Side-chain edits in an antibody Fv against a Rhizobium DUF6894 protein

The starting design was an antibody Fv modelled against a DUF6894 domain-containing protein from Rhizobium.

Starting design: VH: EVTLKESGPALVKPTQTLTLTCTFSGFSLATTHVTAGWIRQPPGKALEWLANIYSKDSKVYNPSLKNRLTISKDTSKNQVVLTMTNMDPVDTATYYCARLRLSTFAVWGQGTMVTVSS VL: DIQMTQSPSSLSASVGDRVTITCLASEDIENDLAWYQQKPGKAPKLLIYAASTLASGVPSRFSGSGSGTDYTLTISSLQPEDFATYYCQQYVSLTFTFGGGTKVEIK

Target: MSTVARYVFNLITPSGGVNDFAKAYYPSLDDARAEALLVAQELMSRAANQGRDVSSYYIEICNEERRTLSVVTFKQACD

Backbone model:
């Protein structure tokens, strides 16, 4: 059993722009999810300052084989 | 917005245990997902990473120092704490805490100088 | 443990010069590389992450490039405020390592 892995973070938008915008090792998926929530909160704050609504965006967390492990929505980060 | 400040003793004797605190301002560790780390820099030398603590309390240590390091959170004081045992003159350095963003050190404290001397 | 070798260890340059600093990793780090700027008596400041992405507020004269084991920080036109020491950092693994630093001095 291993909780240490490299996670790939994709930013998903309605325009279909799939970004391989970050990857990093985390001790667990729960740690990777916590990071994605914080990143989503910061991106929403920046977008709000620019008058943009990005609440439909989400971060997809994948393993190195590009299999989806978790999804963090910007709506969840708002709550 | 978010700021970090290191505090601890300026002078430590060899063999003593160093305890450093990193106090966060601008948000609460109890309610915010934060990953923090410690980095040191001997005078005139390169940066050396020491330890990270993740928002879910997972901890990662520099392998060369892991037997001497303990990192923890004290959410009631809004602090991250580093303990380093068996201090030696070669451990004389400026110690920084920093907040991680996607494994990079995005926000740094100002640093605190620790001298290890008889 | 991933070794990071920076070169040169120091350099002298004039305002307006193009400055290139290199960072060599002992194994493929897959663009998981950050660059930091540190001025005397100050904490480091993040400049670049993911090998080539500028951090918020960083002037466009800074750029990063490279892949695999070989990475480069470039300052296209050196300014007086750019005289500092620069460090690379790998984060391809959970255990981070920094390069030895490159001091950029006024000629």
């Amino acid at each position: 059993m291993s909780t240490v892995a490299r996670y790939v973070f994709n930013l998903i938008t309605p325009s279909g722009g799939v970004n391989d915008f970050a990857k990093a090792y985390y001790p667990s998926l729960d740690d990777a999810r916590a990071e994605a929530l914080l990143v989503a909160q910061e991106l929403m704050s920046r977008a709000a300052n620019q008058g943009r609504d990005v609440s439909s965006y989400y971060i997809e967390i994948c393993n190195e084989e590009r299999r989806t492990l978790s999804v963090v929505t910007f709506k969840q980060a708002c709550d | 917005e978010v700021t970090l400040k290191e505090s601890g003793p300026a002078l430590v004797k060899p063999t003593q245990t160093l305890t450093l605190t990193c106090t966060f301002s601008g948000f609460s560790l109890a309610t915010t997902h934060v990953t923090a780390g410690w980095i040191r820099q001997p005078p005139g030398k390169a940066l050396e990473w020491l330890a990270n603590i993740y928002s879910k309390d997972s901890k990662v240590y520099n392998p060369s120092l892991k037997n001497r390091l303990t990192i923890s959170k004290d959410t009631s004081k809004n602090q991250v704490v580093l303990t380093m045992t068996n201090m030696d003159p070669v451990d004389t350095a400026t110690y920084y805490c920093a907040r991680l963003r996607l494994s990079t050190f995005a926000v740094w404290g100002q640093g605190t100088m620790v001298t290890v001397s008889s | 443990d991933i070794q990071m070798t920076q070169s040169p260890s120091s350099l002298s340059a004039s305002v307006g010069d193009r400055v290139t600093i290199t960072c060599l990793a002992s194994e493929d780090i897959e663009n998981d590389l950050a660059w930091y700027q540190q001025k005397p008596g100050k904490a480091p400041k993040l400049l670049i992450y993911a090998a080539s992405t500028l951090a918020s507020g960083v002037p466009s004269r800074f750029s990063g490039s490279g892949s695999g084991t070989d990475y480069t920080l470039t300052i296209s036109s050196l300014q007086p405020e750019d005289f500092a020491t620069y460090y690379c950092q790998q984060y391809v693994s959970l255990t981070f390592t920094f390069g030895g630093g490159t001091k950029v001095e006024i000629k």

All structures and binding outcomes here were predicted from computer models, and none was measured. Residues are numbered sequentially along each chain, not by an antibody scheme. Binder residues carry the prefix VH or VL, and unprefixed residues belong to the target.

At the start, VH Leu102 in CDR-H3 lay against target Phe9, Ala22, Glu35 and Val39, while VH Arg99 and VH Arg101 formed salt bridges with Glu42 on a target helix. VH His33 rested on Ala34 and Leu37, and VH Tyr54, VH Lys56 and VH Ser58 together covered Tyr26, Pro27, Asp30 and Asp31. VL Leu94 met Val4 and the stretch from Tyr25 to Pro27. VL Glu30 paired with Arg6 but also sat near the like-charged Glu64. Each mutant was compared with the baseline, meaning the best design up to that point.

1. In the VH Y54R/R101Y mutant, predicted binding was weaker than in the baseline. The edits removed an aromatic ring from Tyr26, Pro27 and Asp31 and took away a positive partner of Glu42. The mutant could not be placed reliably on the target, so its contacts were unknown and neither edit could be blamed alone.

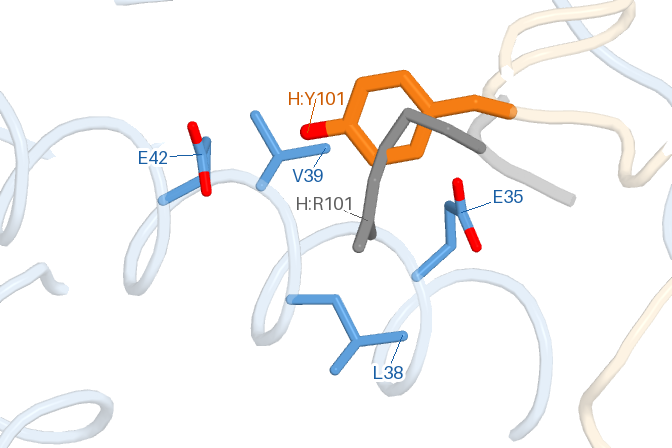
VH R101Y near target Glu35, Leu38, Val39 and Glu42, with the old side chain gray, the new one orange and target residues blue. The close-ups each come from a single predicted structure, whose polar contacts are dashed; the text follows the consensus of the predictions, so the two can differ.

2. The binder was modified through VH K56R/L100N and VL E30K, and its predicted affinity rose sharply. VH Arg56 kept the lysine's contacts with Asp30 and Asp31, and VH Asn100 made no lasting contact where leucine had grazed Glu35. VL Lys30 gained a salt bridge to Glu64 and a backbone hydrogen bond to Arg6, despite sharing that arginine's charge. The backbone hydrogen bond of VH Leu102 also moved from Glu35 to Tyr26. Relief of repulsion at Glu64 may have helped, but no edit was isolated. All three entered the baseline.

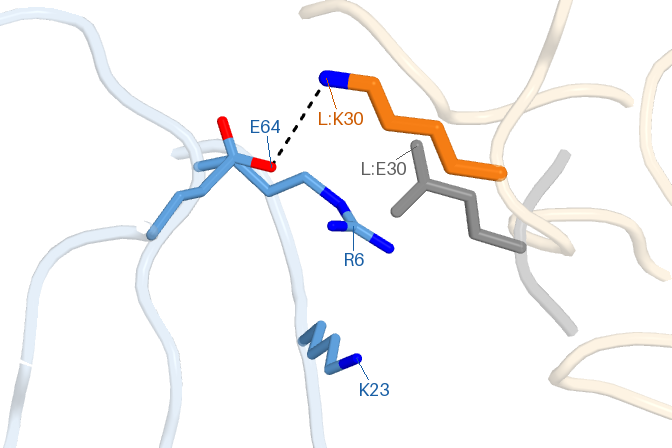
VL E30K beside target Arg6, Lys23 and Glu64.

3. VH L102V with VL L94M, set against the baseline, left a large predicted advantage with the baseline. VH Leu102 had rested on Phe9, Ala22 and Glu35, and VL Leu94 on Val4 and Tyr25 to Pro27. A shorter valine and a more flexible methionine might have fitted these surfaces poorly, but no dependable model of the complex emerged to show it.

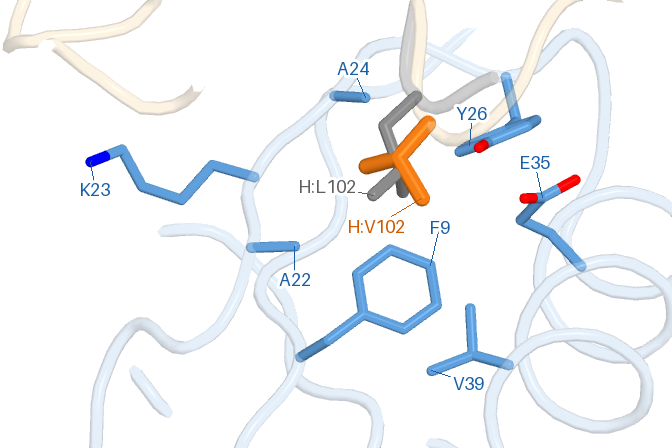
VH L102V among target Phe9, Ala22, Ala24, Tyr26 and Glu35.

4. Introduced together, VH Y54F/L102G and VL Y91A were a setback for predicted binding. VH Gly102 made a backbone hydrogen bond to Glu35 but had no side chain to cover Phe9 and Ala22. VH Phe54 held Tyr26 and Pro27 while losing Asp31, and VL Ala91 remained marginal. VH Arg101 also lost its hold on Glu35 and Leu38. Reduced hydrophobic burial was one plausible cause.

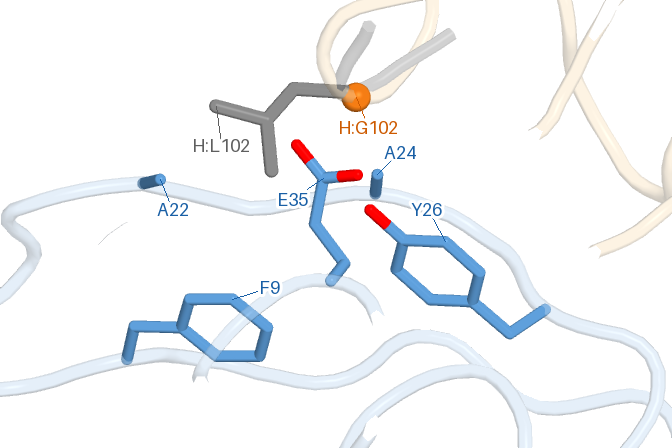
VH L102G with target Phe9, Ala22, Ala24, Tyr26 and Glu35.

5. The binder with VH H33N/Y54F/R99K was a weaker predicted hit than the baseline. VH Asn33 reached Ala34 but no longer Leu37, VH Phe54 again lost Asp31, and VH Lys99 did not keep the arginine's salt bridge to Glu42. Each fairly conservative edit thus gave up a contact, and the losses may have added up.

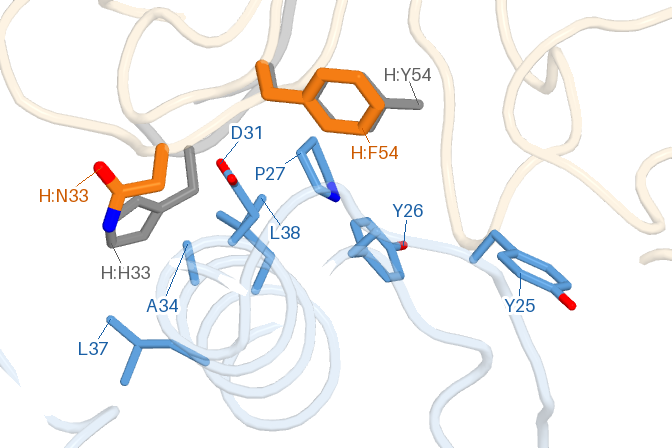
VH H33N/Y54F near target Tyr26, Pro27, Asp31, Ala34 and Leu37.

6. In the mutant carrying VH H33Y and VL D32T, modelled binding was weaker than in the baseline. VH Tyr33 lay on Ala34 and Leu37 as histidine had, but neutral VL Thr32 could not replace the aspartate's salt bridge to Arg6. VH Arg56 also lost its backbone hydrogen bond to Asp31, and VH Arg101 its contacts with Glu35 and Leu38, so the cost may have been spread across both chains.

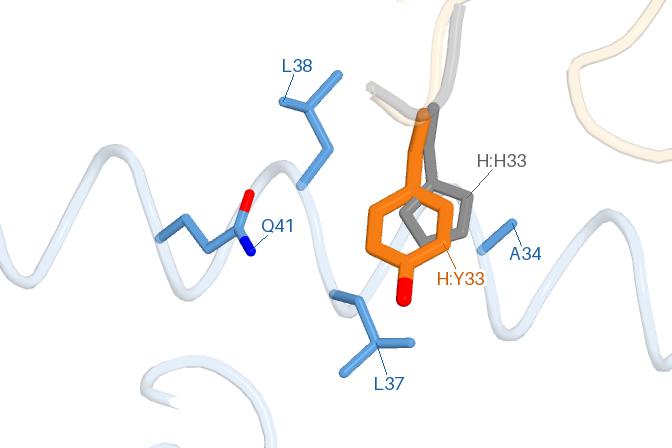
VH H33Y beside target Ala34, Leu37, Leu38 and Gln41.

7. The binder was altered through VL K30E/A55Q, and its predicted affinity fell steeply. VL Glu30 regained the salt bridge to Arg6 and made a backbone hydrogen bond to Lys23, but it again lay close to Glu64. VL position 55 had no stable contact before or after. Repulsion from Glu64 may have contributed in this pose, as may the loss of the bridge between VH Arg101 and Glu35.

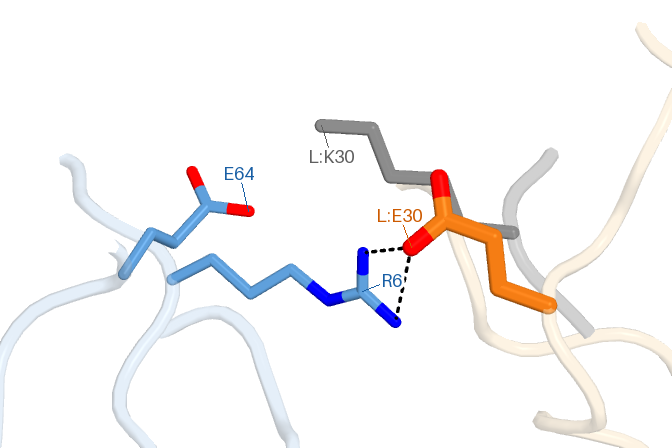
VL K30E with target Arg6 and Glu64.

8. Comparing VH Y54W/R56D with the baseline gave the predicted advantage to the mutant. The pose shifted, and the larger ring of VH Trp54 spread over Val4, Tyr25, Tyr26 and Pro27, with a hydrogen bond to the Tyr25 backbone. VH Asp56 rested on Pro27 instead of the acidic Asp30 and Asp31. VH His33 and VH Ser55 replaced VH Ser58 as hydrogen-bond partners of Asp31. Broader aromatic packing was a likely benefit, although the edits were not separated. Both were carried forward.

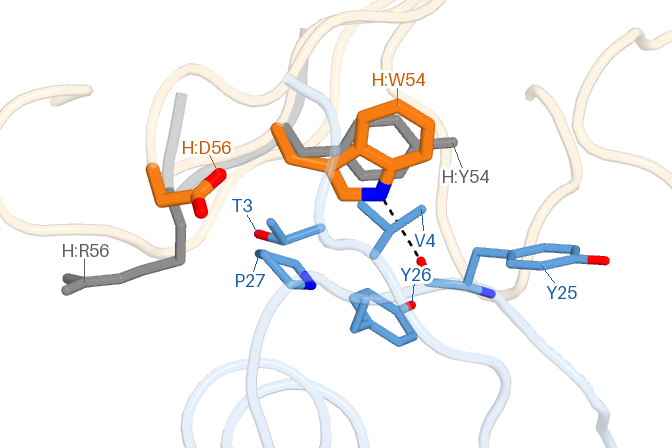
VH Y54W/R56D near target Thr3, Val4, Tyr25, Tyr26 and Pro27, with the old binder laid onto the new pose.

9. Introduced alone, VL K30E was an improvement for predicted binding. In the shifted pose, VL Lys30 had made only a backbone hydrogen bond to Lys23. Glutamate kept that bond and added a salt bridge to Arg6, now without a close approach to Glu64. The contrast with mutant 7 suggested that the preferred charge depended on the pose, though that mutant had also carried VL A55Q. VL Glu30 joined the baseline.

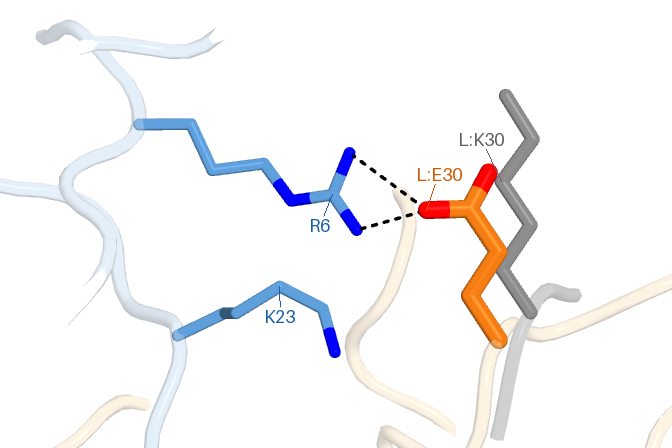
VL K30E beside target Arg6 and Lys23.

10. The binder with VH L102F was a much weaker predicted hit than the baseline. Phenylalanine kept the leucine's contacts with Phe9, Ala22, Ala24 and Glu35 and extended to Phe21, Tyr26 and Val39. However, VH Arg101 came off Leu38 and VH Ser103 lost its hydrogen bond to the Tyr25 backbone. The ring probably was too bulky, touching more of the target at the expense of its neighbours in the loop.

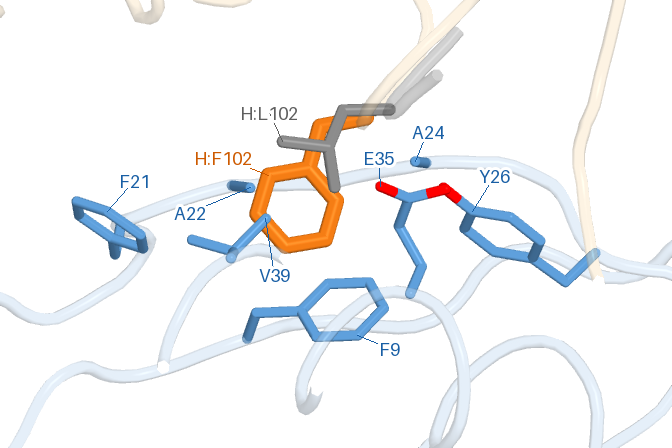
VH L102F among target Phe9, Phe21, Ala22, Ala24, Tyr26, Glu35 and Val39.

11. In the mutant with VH S55H and VL D32T/A55Q, predicted binding was about as strong as in the baseline. VH His55 lost the serine's hydrogen bond to Asp31, and VL Thr32 still touched Lys23 but gave up the salt bridges to it and to Arg6. A new bridge from VL Glu30 to Lys23 may have compensated in part. The edits were not kept.

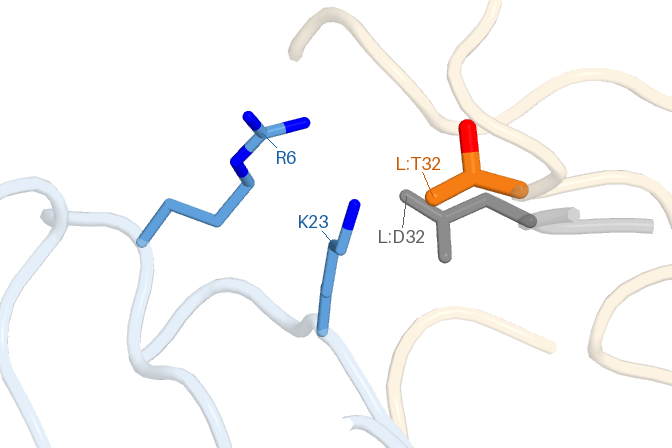
VL D32T near target Arg6 and Lys23.

12. The binder was changed through VL V92N, and its computed affinity held about steady. Asparagine preserved the backbone hydrogen bond to Tyr25 and added another to Arg6, without evident gain. A position that works through the main chain can plausibly accept quite different side chains. The baseline kept its valine.

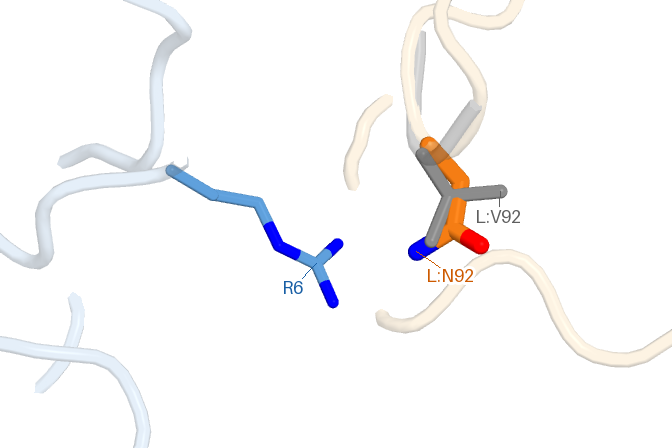
VL V92N beside target Arg6.

13. VH W54I with VL E30Q/Y91W, weighed against the baseline, left the baseline far ahead in predicted binding. VH Ile54 touched only Pro27, losing Val4, Tyr26 and the hydrogen bond to the Tyr25 backbone. VL Gln30 replaced the salt bridge to Arg6 with hydrogen bonding, and VL Asp32 lost its bridge to Lys23. VL Trp91 settled against Tyr25 more fully than tyrosine had, apparently too little to offset these losses.

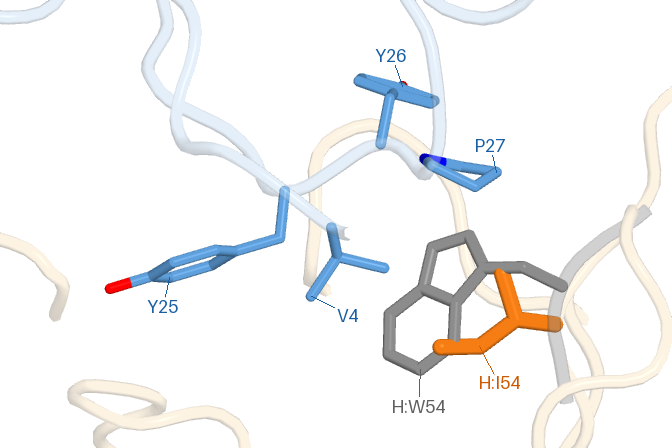
VH W54I with target Val4, Tyr25, Tyr26 and Pro27.

14. Introduced on its own, VH L102Y was a large setback for predicted binding. Tyrosine hydrogen-bonded to Glu35 and lay against Glu35 and Val39, but it left Phe9, Ala22 and Ala24. A large ring with a polar tip seemed poorly suited to the compact nonpolar patch that leucine had covered.

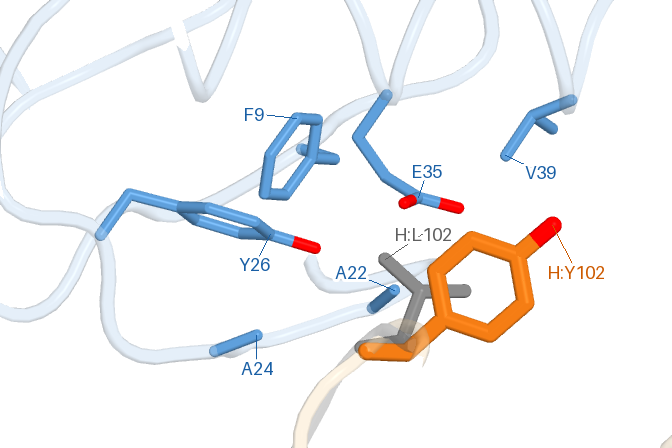
VH L102Y among target Phe9, Ala22, Ala24, Tyr26, Glu35 and Val39.

15. The binder with VH H33Y/T35P and VL V92N was a far weaker predicted hit than the baseline. VH Tyr33 lost the histidine's contact with Asp30 and its hydrogen bond to Asp31, while VH Trp54 and VH Arg101 both lost packing. VH Pro35 only brushed Tyr26, as threonine had, but proline lacks a backbone NH and may have disturbed the local fold. Since VL V92N had been neutral alone, the VH pair was the likelier cause.

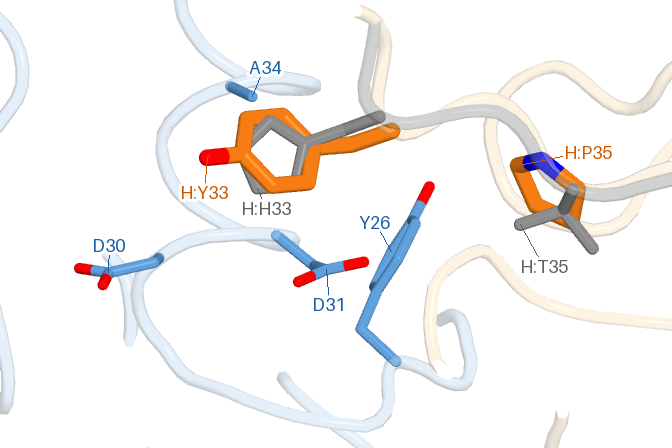
VH H33Y/T35P near target Tyr26, Asp30, Asp31 and Ala34.

16. In the mutant with VH S55D and VL Y91R/S93Y, predicted binding was far weaker than in the baseline. VH Ser55 had hydrogen-bonded to Asp31, which an aspartate would be expected to repel. Both VL positions had lain lightly against Tyr25, and VL Arg91 might have brought a positive charge near Lys23. These explanations remained conjecture, because the mutant's placement on the target was uncertain.

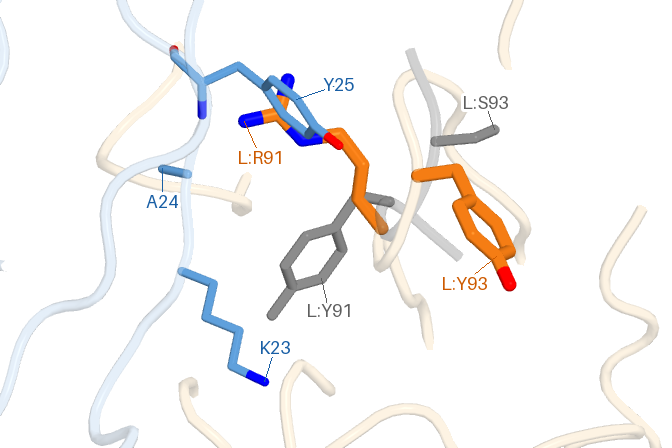
VL Y91R/S93Y beside target Lys23, Ala24 and Tyr25.

17. The binder was modified through VH H33R, and its predicted affinity stayed about level. Arginine turned the hydrogen bond with Asp31 into a salt bridge and still touched Asp30, but it left Ala34. The gain and loss appeared to cancel, and the histidine was retained.

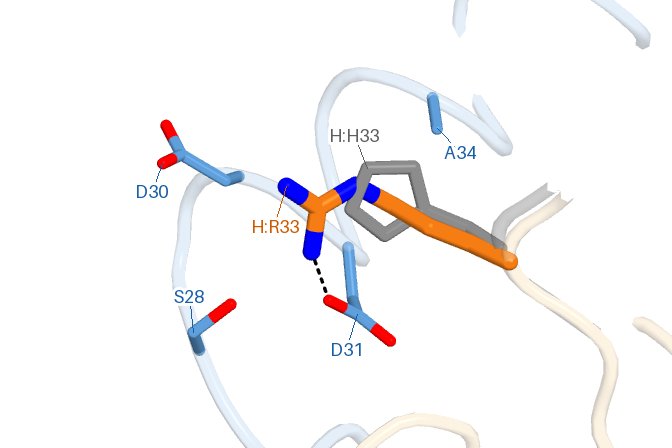
VH H33R with target Ser28, Asp30, Asp31 and Ala34.

The best design of the series was mutant 9, which had a confidently modelled interface and was predicted to bind far better than the start. It carried VH Y54W/K56D/L100N, with VL position 30 back at its original glutamate.

Final design: VH: EVTLKESGPALVKPTQTLTLTCTFSGFSLATTHVTAGWIRQPPGKALEWLANIWSDDSKVYNPSLKNRLTISKDTSKNQVVLTMTNMDPVDTATYYCARNRLSTFAVWGQGTMVTVSS VL: DIQMTQSPSSLSASVGDRVTITCLASEDIENDLAWYQQKPGKAPKLLIYAASTLASGVPSRFSGSGSGTDYTLTISSLQPEDFATYYCQQYVSLTFTFGGGTKVEIK

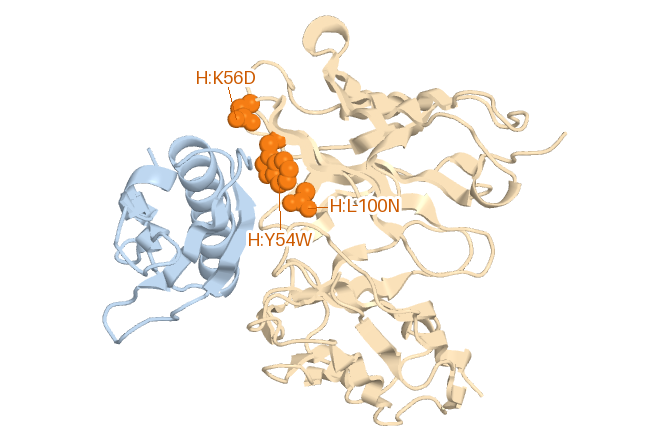
The whole final complex, with the target pale blue, the binder pale orange and the side chains that differ from the start as orange spheres.

Overall, the predictions favored a closely fitted nonpolar centre flanked by complementary charges. At VH 102 they favored leucine against target Phe9, Ala22 and Ala24. Phenylalanine and tyrosine each did much worse alone, and valine and glycine appeared only in losing combinations. At VH 54 they favored tryptophan, introduced alongside VH Asp56, to cover Val4, Tyr26 and Pro27 and bond to the Tyr25 backbone. VL Leu94 added nonpolar contact with Val4 and Tyr25.

Around that centre, the favored design met the acidic Glu35 and Glu42 with VH Arg101, and gave Asp31 hydrogen-bond donors in VH His33 and VH Ser55. It faced the basic Arg6 and Lys23 with VL Glu30 and VL Asp32, although glutamate at VL 30 was favored only in a pose that kept it away from Glu64. Arginine at VH 33 and asparagine at VL 92 were tolerated. The predictions argued most directly against an aromatic ring at VH 102. On the weaker evidence of combined edits, they also argued against losing the ring at VH 54 or the charge at VH 101, and against proline at VH 35 or an acid at VH 55.